Client: The target is a putative transcriptional regulator from Vibrio cholerae: MTYTACLMSQDSLIQSIRHRRQQLGMTQSELAEKARISATTYKRIEQGTADLRWSQYQRIVQALGVSELDLLLDRMDVDNISERDLLAIARLFPDGIRRLLVDFLKGLHQELNKM

My starting design is a 78-residue minibinder: DEEEEKEVRRAAFEFGAYLAKLVKKFAKADKKRRKKAKKLLEKVYKGLQEYIKKNPGKNAFALKFLASVFKELIELLS

Predicted complex (target, then binder):
């Protein structure tokens, strides 16, 4: 908890959605209408006081007119995260997924080293 | 619980952002390097889809998001 009990500033996906909406000059009401989400619910999603469901996320991305890749690449501040730190984060996933991701990263880095 | 699911979703997004920047390095690589990176992504994508089918509901958002990221990255290298 950093600023107030009502702020859920730790959800970087929601922050990326908000930033893209603002960059496009859209109000919360405009994006909510386009994504077929009630304005009240959308406001609460951006504030971190309502949960974001997968179907809502898909409609929001579609309404923004961007790809998920665009949202990911908006994260300019990720350049300093080491592979070691990301592997530690990946350990939060279920064991089967964690092993798959570790093997993938090893293979990907082997290919990077040949470049 | 709800806070754990939010942390897993946050981790999936951070990992996806890292992956996007890493895989982008292959977009201008030669055809051989792109094909090898693409195969690695496809293996993960298939494994994620199989896991999601076997484990409906658990961490569903984070797992679906991660699978979608891998699909987008496969398309980037196509």
């Amino acid at each position: 908890m950093t600023y107030t009990a009502c702020l859920m500033s730790q959800d970087s996906l929601i922050q990326s959605i908000r930033h893209r909406r603002q960059q496009l000059g859209m109000t919360q009401s405009e994006l909510a209408e386009k994504a077929r989400i009630s304005a009240t619910t959308y406001k609460r999603i951006e504030q971190g006081t309502a949960d974001l469901r997968w179907s809502q996320y898909q409609r929001i991305v579609q309404a923004l007119g961007v790809s998920e890749l665009d949202l990911l690449l908006d994260r300019m501040d990720v350049d300093n995260i080491s592979e070691r730190d990301l592997l530690a984060i990946a350990r939060l996933f279920p064991d089967g997924i964690r092993r798959l991701l570790v093997d993938f990263l090893k293979g990907l880095h082997q290919e990077l080293n040949k470049m | 619980d709800e806070e754990e699911e939010k942390e897993v979703r946050r981790a999936a997004f951070e990992f996806g952002a890292y992956l996007a920047k890493l895989v982008k390095k292959f977009a201008k690589a030669d055809k051989k390097r792109r094909k090898k990176a693409k195969k690695l992504l496809e293996k993960v994508y298939k494994g994620l889809q199989e896991y999601i089918k076997k484990n409906p509901g658990k961490n569903a958002f984070a797992l679906k998001f991660l699978a979608s990221v891998f699909k987008e990255l496969i398309e980037l290298l196509s």

How does it sit?

Consultant: Helix 1 runs along target L72, L86, F93 and L108, helix 2 covers target I97 and F104, and helix 3 meets target W54, Y57 and L72. All structures and outcomes here are computed predictions, untested by experiment. Substitutions are always in the binder, and each variant is built on the best design so far, the template.

Client: What about F13S, A29K, K36R and L73F? In helix 1, F13 lies against target S12, L13, S16, L72 and R75.

Consultant: Predicted affinity decreases. S13 hydrogen-bonds to target R75 and R36 forms a salt bridge with target E111, but these may not repay the loss of a broad aromatic contact.

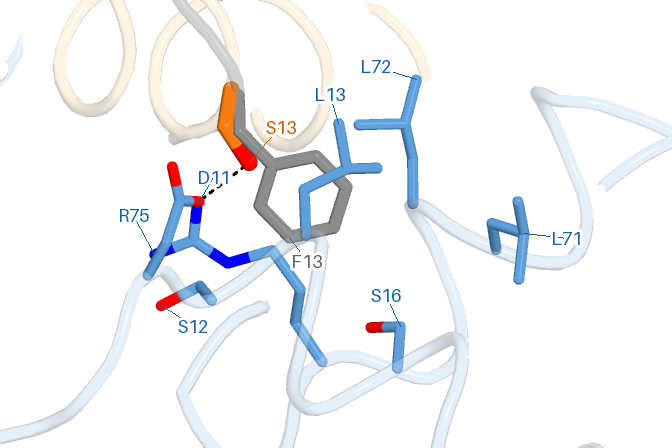
F13S, old side chain gray and new orange, with target residues including L13, L72 and R75 in blue. Here and below, any dashes link polar atoms that lie close in one sampled model; the discussion ignores those that don't recur across predictions.

Client: And K35E, K36R, L41M and V69Q? L41 in helix 2 touches target F104, and V69 in helix 3 touches target L72.

Consultant: This variant comes out behind in the prediction. Both contacts persist, while R36 pairs with target E111 and Q69 hydrogen-bonds to target E68. Burying a polar amide beside leucine may be costly, though the contacts give no clear explanation.

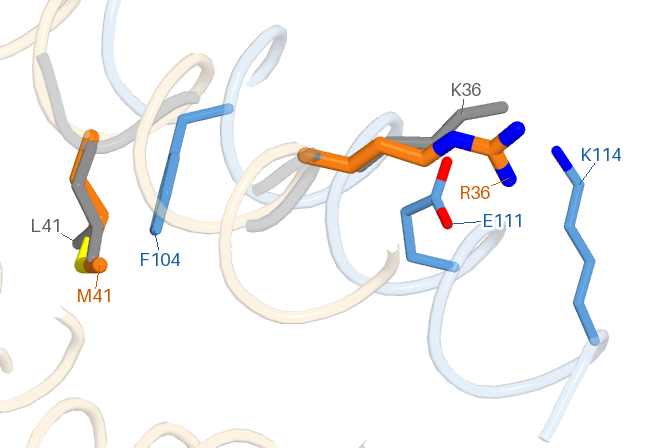
K36R and L41M with target F104, E111 and K114.

Client: What of R10Y, A17V, L22A and A29G? R10 grazes target Q10 and S12, L22 meets target L108, and loop residue A29 meets target M115.

Consultant: Predicted affinity is essentially unchanged, so the template stays. Y10 reaches target L92, perhaps offsetting the contact given up by the smaller A22 and G29.

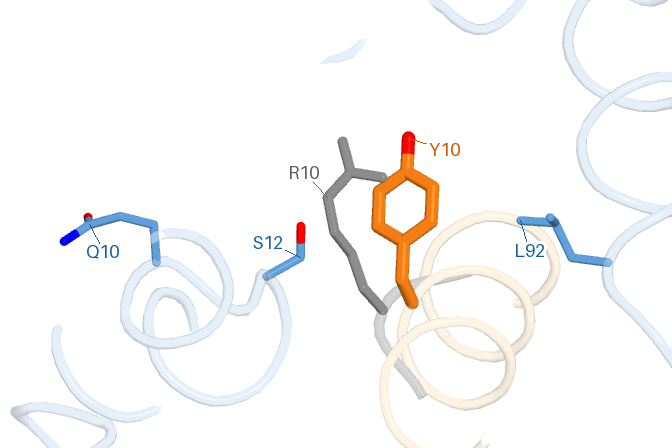
R10Y with target Q10, S12 and L92.

Client: How about R10D, E14S, K25R and K35E? In helix 1, E14 hydrogen-bonds to target S12 and pairs with target R75, while K25 touches target L112.

Consultant: Predicted affinity increases, and all four substitutions enter the template. D10 settles against target L7, M8 and S9, and S14 touches target L7 and hydrogen-bonds to the backbone of target M8. Shorter side chains plausibly let this target loop lie close. R25 and E35 make little or no contact.

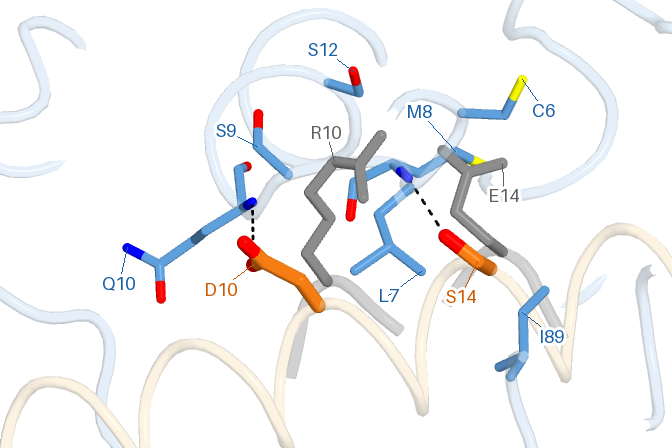
E14S and R10D with target L7, M8 and S9.

Client: What happens with F26S, K43I, N59P and E72G? F26, ending helix 1, nestles among target L108, E111, L112 and M115. E72 in helix 3 hydrogen-bonds to the backbone of target E68 and L69.

Consultant: Together they are expected to reduce affinity. S26 only brushes target L112, and glycine has no side chain to make those hydrogen bonds. Either loss could be responsible.

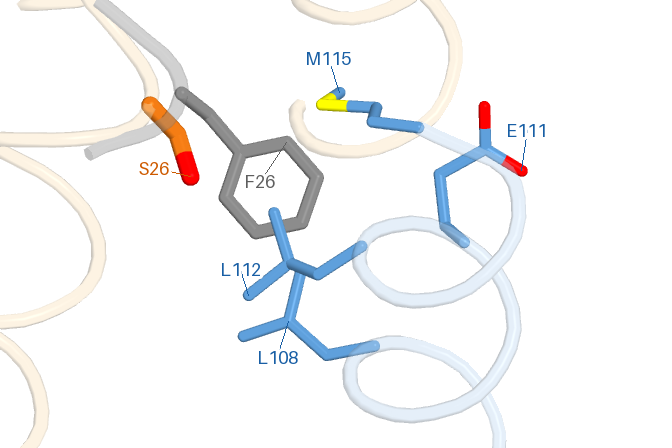
F26S with target L108, E111, L112 and M115.

Client: And L19Q, F26M, F65Y and E72T? L19 in helix 1 touches target F104, and F65 in helix 3 rests against target W54, Y57 and L72.

Consultant: The set is predicted to destabilize the complex. M26 misses target L108, Y65 misses target L72, and T72 lacks the backbone bonds. Q19 puts a polar group against target F104. Several modest costs probably add up.

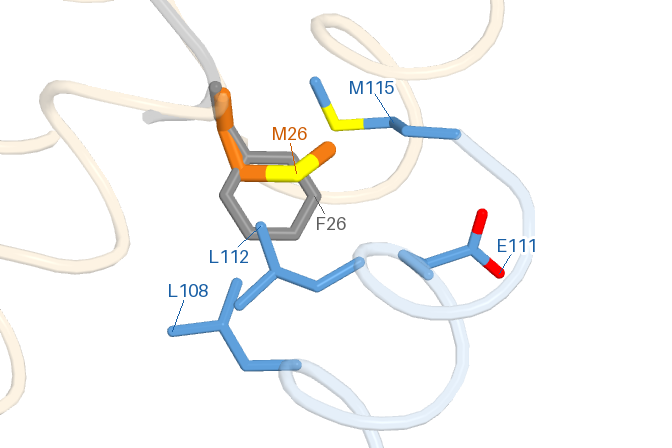
F26M with target L108, E111, L112 and M115.

Client: What about R25M, K36M, L40Y and F61A? L40 in helix 2 covers target F104, G107 and L108. F61 in helix 3 fits against target L52, R53, W54 and Y57.

Consultant: Predicted affinity decreases sharply. A61 makes no lasting contact, whereas Y40 loses only target L108 and M36 still touches target E111. Removing the ring at binder position 61 seems the likeliest cause, although it is not isolated.

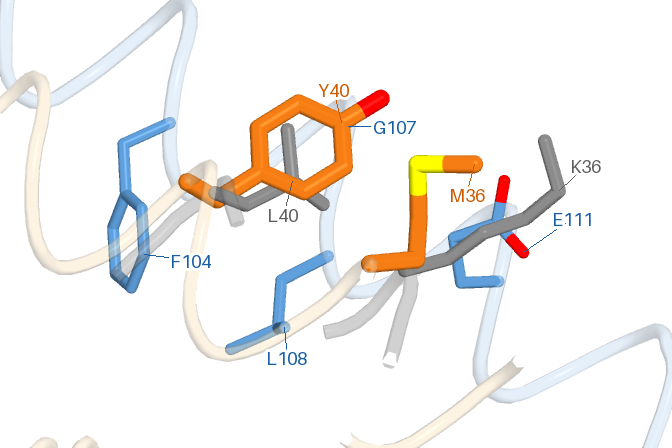
L40Y and K36M with target F104, G107, L108 and E111.

Client: How do K21Y, R33M, F61V and S68E fare? K21 and R33 form salt bridges with target D79 and E111 respectively, and S68 hydrogen-bonds to target E68.

Consultant: They come out far behind in the prediction. Y21 finds target M76 and V78, but those polar links disappear, and V61 fails to engage the patch around target W54. Valine is probably too short, and the new glutamate may be repelled by target E68.

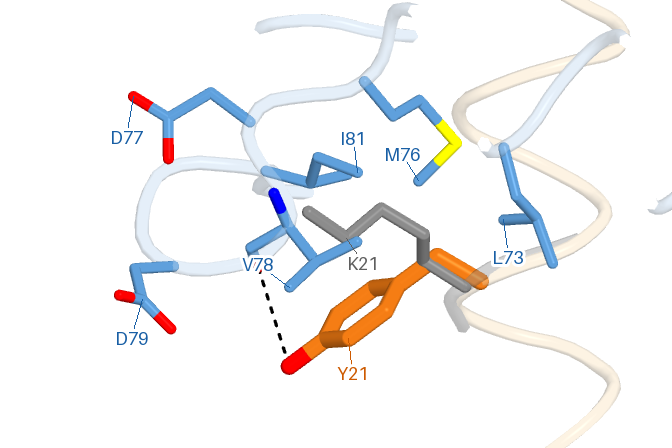
K21Y with target M76, V78 and D79.

Client: What of A17L, Y18A, L22I and V69F? Along helix 1, A17 touches target M8 and L72, Y18 spreads over target V78, I81, L86 and I89, and L22 meets target L112. V69 touches target L72.

Consultant: This combination is expected to enhance affinity and becomes the template. L17 reaches target L72, L73 and M76, while A18 keeps target L86. I22 contacts target E83, L108 and L112, F69 covers target E68, L69 and L72, and binder R25 gains a salt bridge with target E83. Fuller hydrophobic packing around target L72 may explain the gain, but no single substitution can claim it.

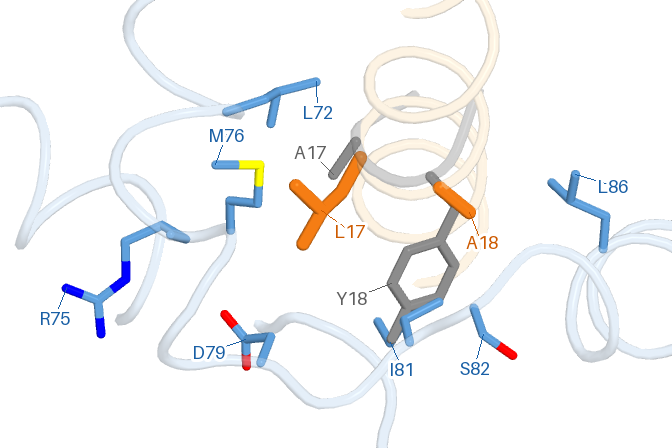
Y18A and A17L with target L72, M76, I81 and L86.

Client: And L17A, L19M, F61Q and S68E? L17 sits on target L72, L73 and M76, L19 on target F104, and both F61 and S68 on target W54.

Consultant: A large decrease in affinity is predicted. M19 adds target L86, L105 and L108, but A17 retains only target M76, Q61 just skims target W54, and binder E68 loses contact. Extra packing in one place apparently cannot replace what is vacated elsewhere.

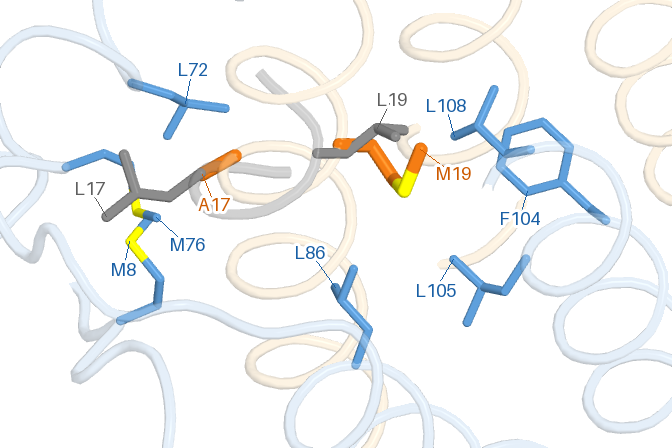
L17A and L19M with target L72, M76, L86 and F104.

Client: What about A12I, S14L, R25V and F70M? A12 faces target F93, S14 bonds to the backbone of target M8, R25 pairs with target E83, and F70 in helix 3 contacts target L101 and F104.

Consultant: They are predicted to destabilize the complex substantially. I12 keeps target F93 and L14 touches target T4, M8 and I89, but the hydrogen bond and salt bridge vanish, and M70 disengages. Any of those losses could matter.

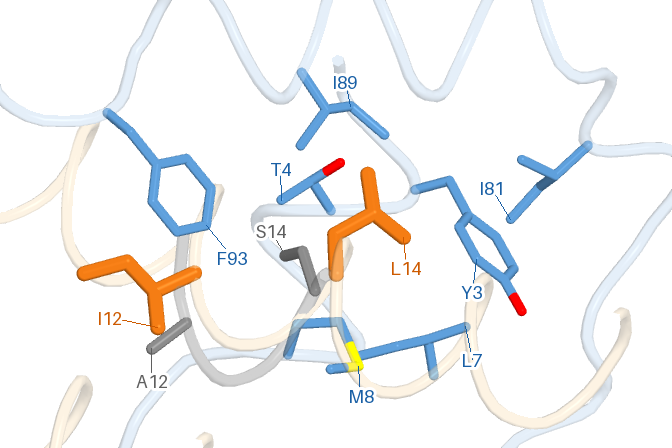
S14L and A12I with target T4, M8, I89 and F93.

Client: How about G16S, R25Q, F65D and E72A? G16 lies near target L72, F65 spans target W54, Y57 and L72, and R25 and E72 hold their polar links.

Consultant: Expected affinity drops steeply. D65 keeps only target W54, Q25 loses the salt bridge and A72 the backbone bonds. A short, charged side chain is probably a poor match for the hydrophobic surface that F65 covers.

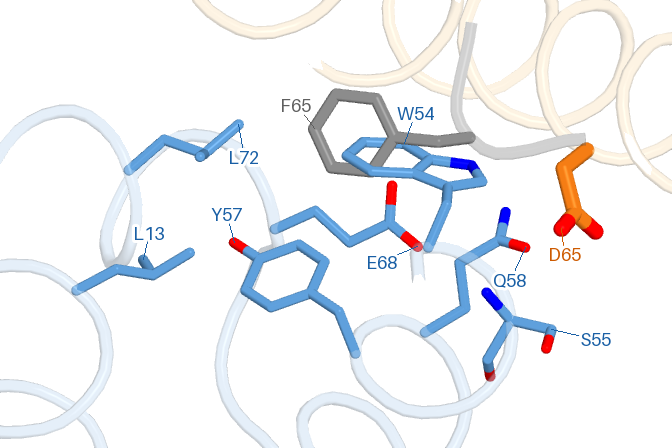
F65D with target W54, Y57, E68 and L72.

Client: And L17A, F26L, N59F and F65Y? Loop residue N59 grazes target P94, L17 and F65 share target L72, and F26 contacts target L108, E111, L112 and M115.

Consultant: This variant falls far behind in the prediction. F59 rests on target P94, but L26 loses target L108 and E111, A17 makes only glancing contacts, and Y65 again misses target L72. That repetition suggests even an added hydroxyl disturbs the ring's fit.

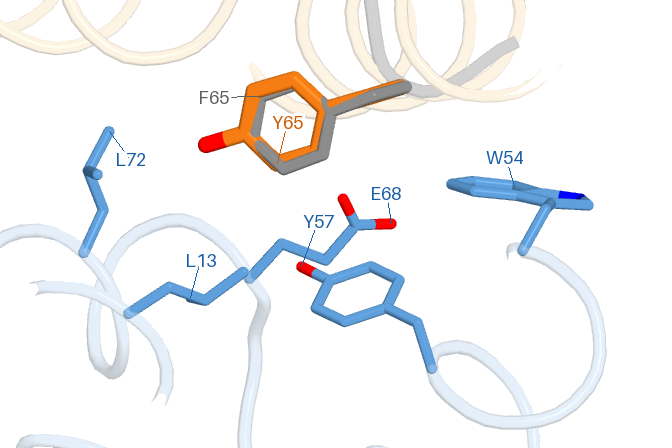
F65Y with target W54, Y57 and L72.

Client: What happens with L17S, K64Y, F65I and E72Y? K64 and F65 both lean on target W54, L17 on target L72, L73 and M76, and E72 on target S67 and E68.

Consultant: These are expected to reduce affinity greatly. Y64 keeps target W54, but I65 has no stable contact and S17 touches only target M8. Y72 trades backbone bonds for contact with target L69 and L73. Uncovering target L72 from both helices plausibly contributes.

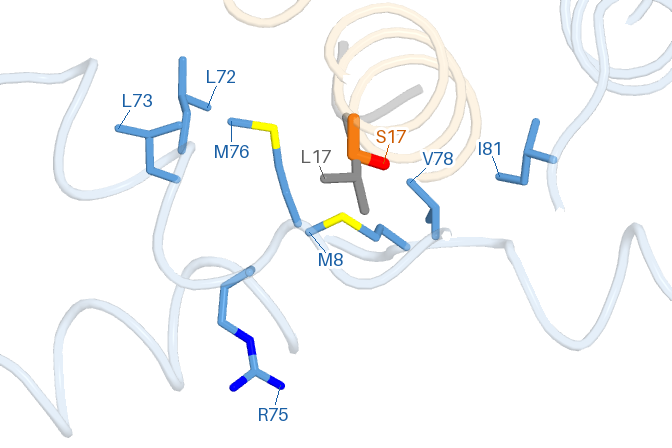
L17S with target M8, L72, L73 and M76.

Client: What of S14E, L17A, F26L and K64G? S14 holds the target loop at M8, L17 reaches target M76, F26 target L108, and K64 target W54.

Consultant: Predicted affinity decreases markedly. E14 regains its salt bridge with target R75 but lacks the backbone bond, while A17, L26 and G64 all cover less of the target. The charge pair seems insufficient compensation.

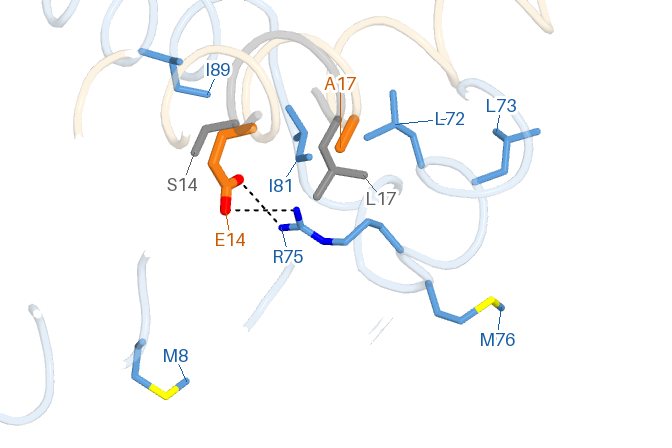
S14E and L17A with target M8, L72, R75 and I89.

Client: And D10N, I22L, Y51E and F69V? D10 lines target L7 to S9, I22 meets target E83, L108 and L112, Y51 in helix 2 touches target I97, and F69 covers target E68, L69 and L72.

Consultant: The variant comes out about level in the prediction, and the template is kept. N10 retains target L7, L22 target E83 and L108, and E51 target I97, while V69 makes only faint contact. These positions appear tolerant, so F69 may not have driven the earlier gain.

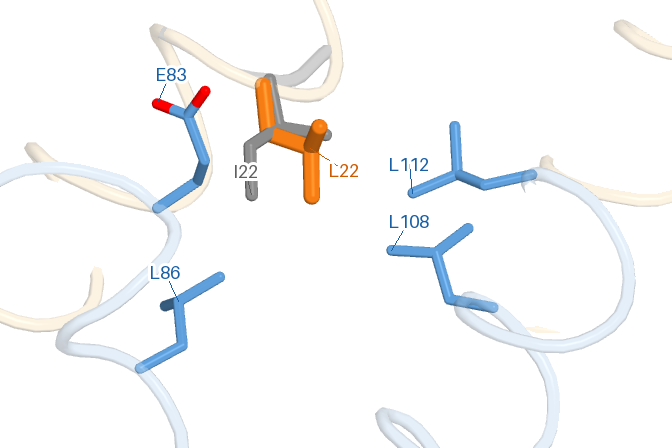
I22L with target E83, L86, L108 and L112.

Client: Which design is best overall?

Consultant: The one carrying R10D, E14S, A17L, Y18A, L22I, K25R, K35E and V69F: DEEEEKEVRDAAFSFGLALAKIVKRFAKADKKRREKAKKLLEKVYKGLQEYIKKNPGKNAFALKFLASFFKELIELLS

It comes out far ahead of the start in the prediction, with a confidently modelled interface.

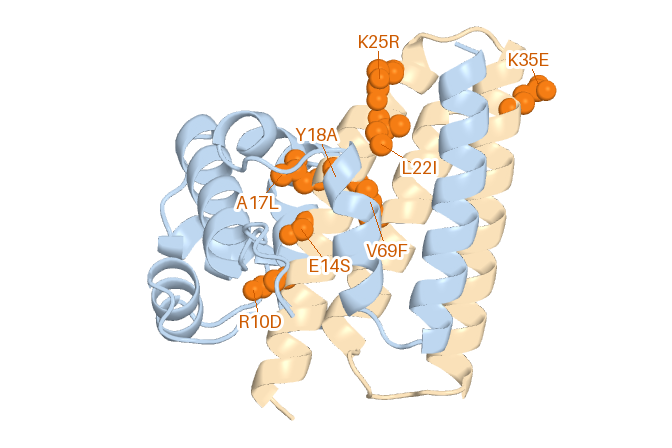
The final complex, target pale blue and binder pale orange, with side chains that differ from the start as orange spheres.

Client: So what does this target want from a binder?

Consultant: Since substitutions come in groups, individual roles are inferred. The predictions favor phenylalanine at binder positions 61 and 65 against target W54 and Y57, at 26 against target L108 and L112, and possibly at 70 against target L101 and F104. They also favor leucine at 17 beside target L72 and M76, a small hydrogen-bonding residue at 14, and glutamate at 72 to engage the target backbone.

Binder positions 10, 22, 51 and 69 look more forgiving. Avoid shrinking L17 or the four anchoring phenylalanines, making them polar, or placing an acid at binder position 68 beside target E68. In these predictions, new contacts elsewhere do not rescue such variants.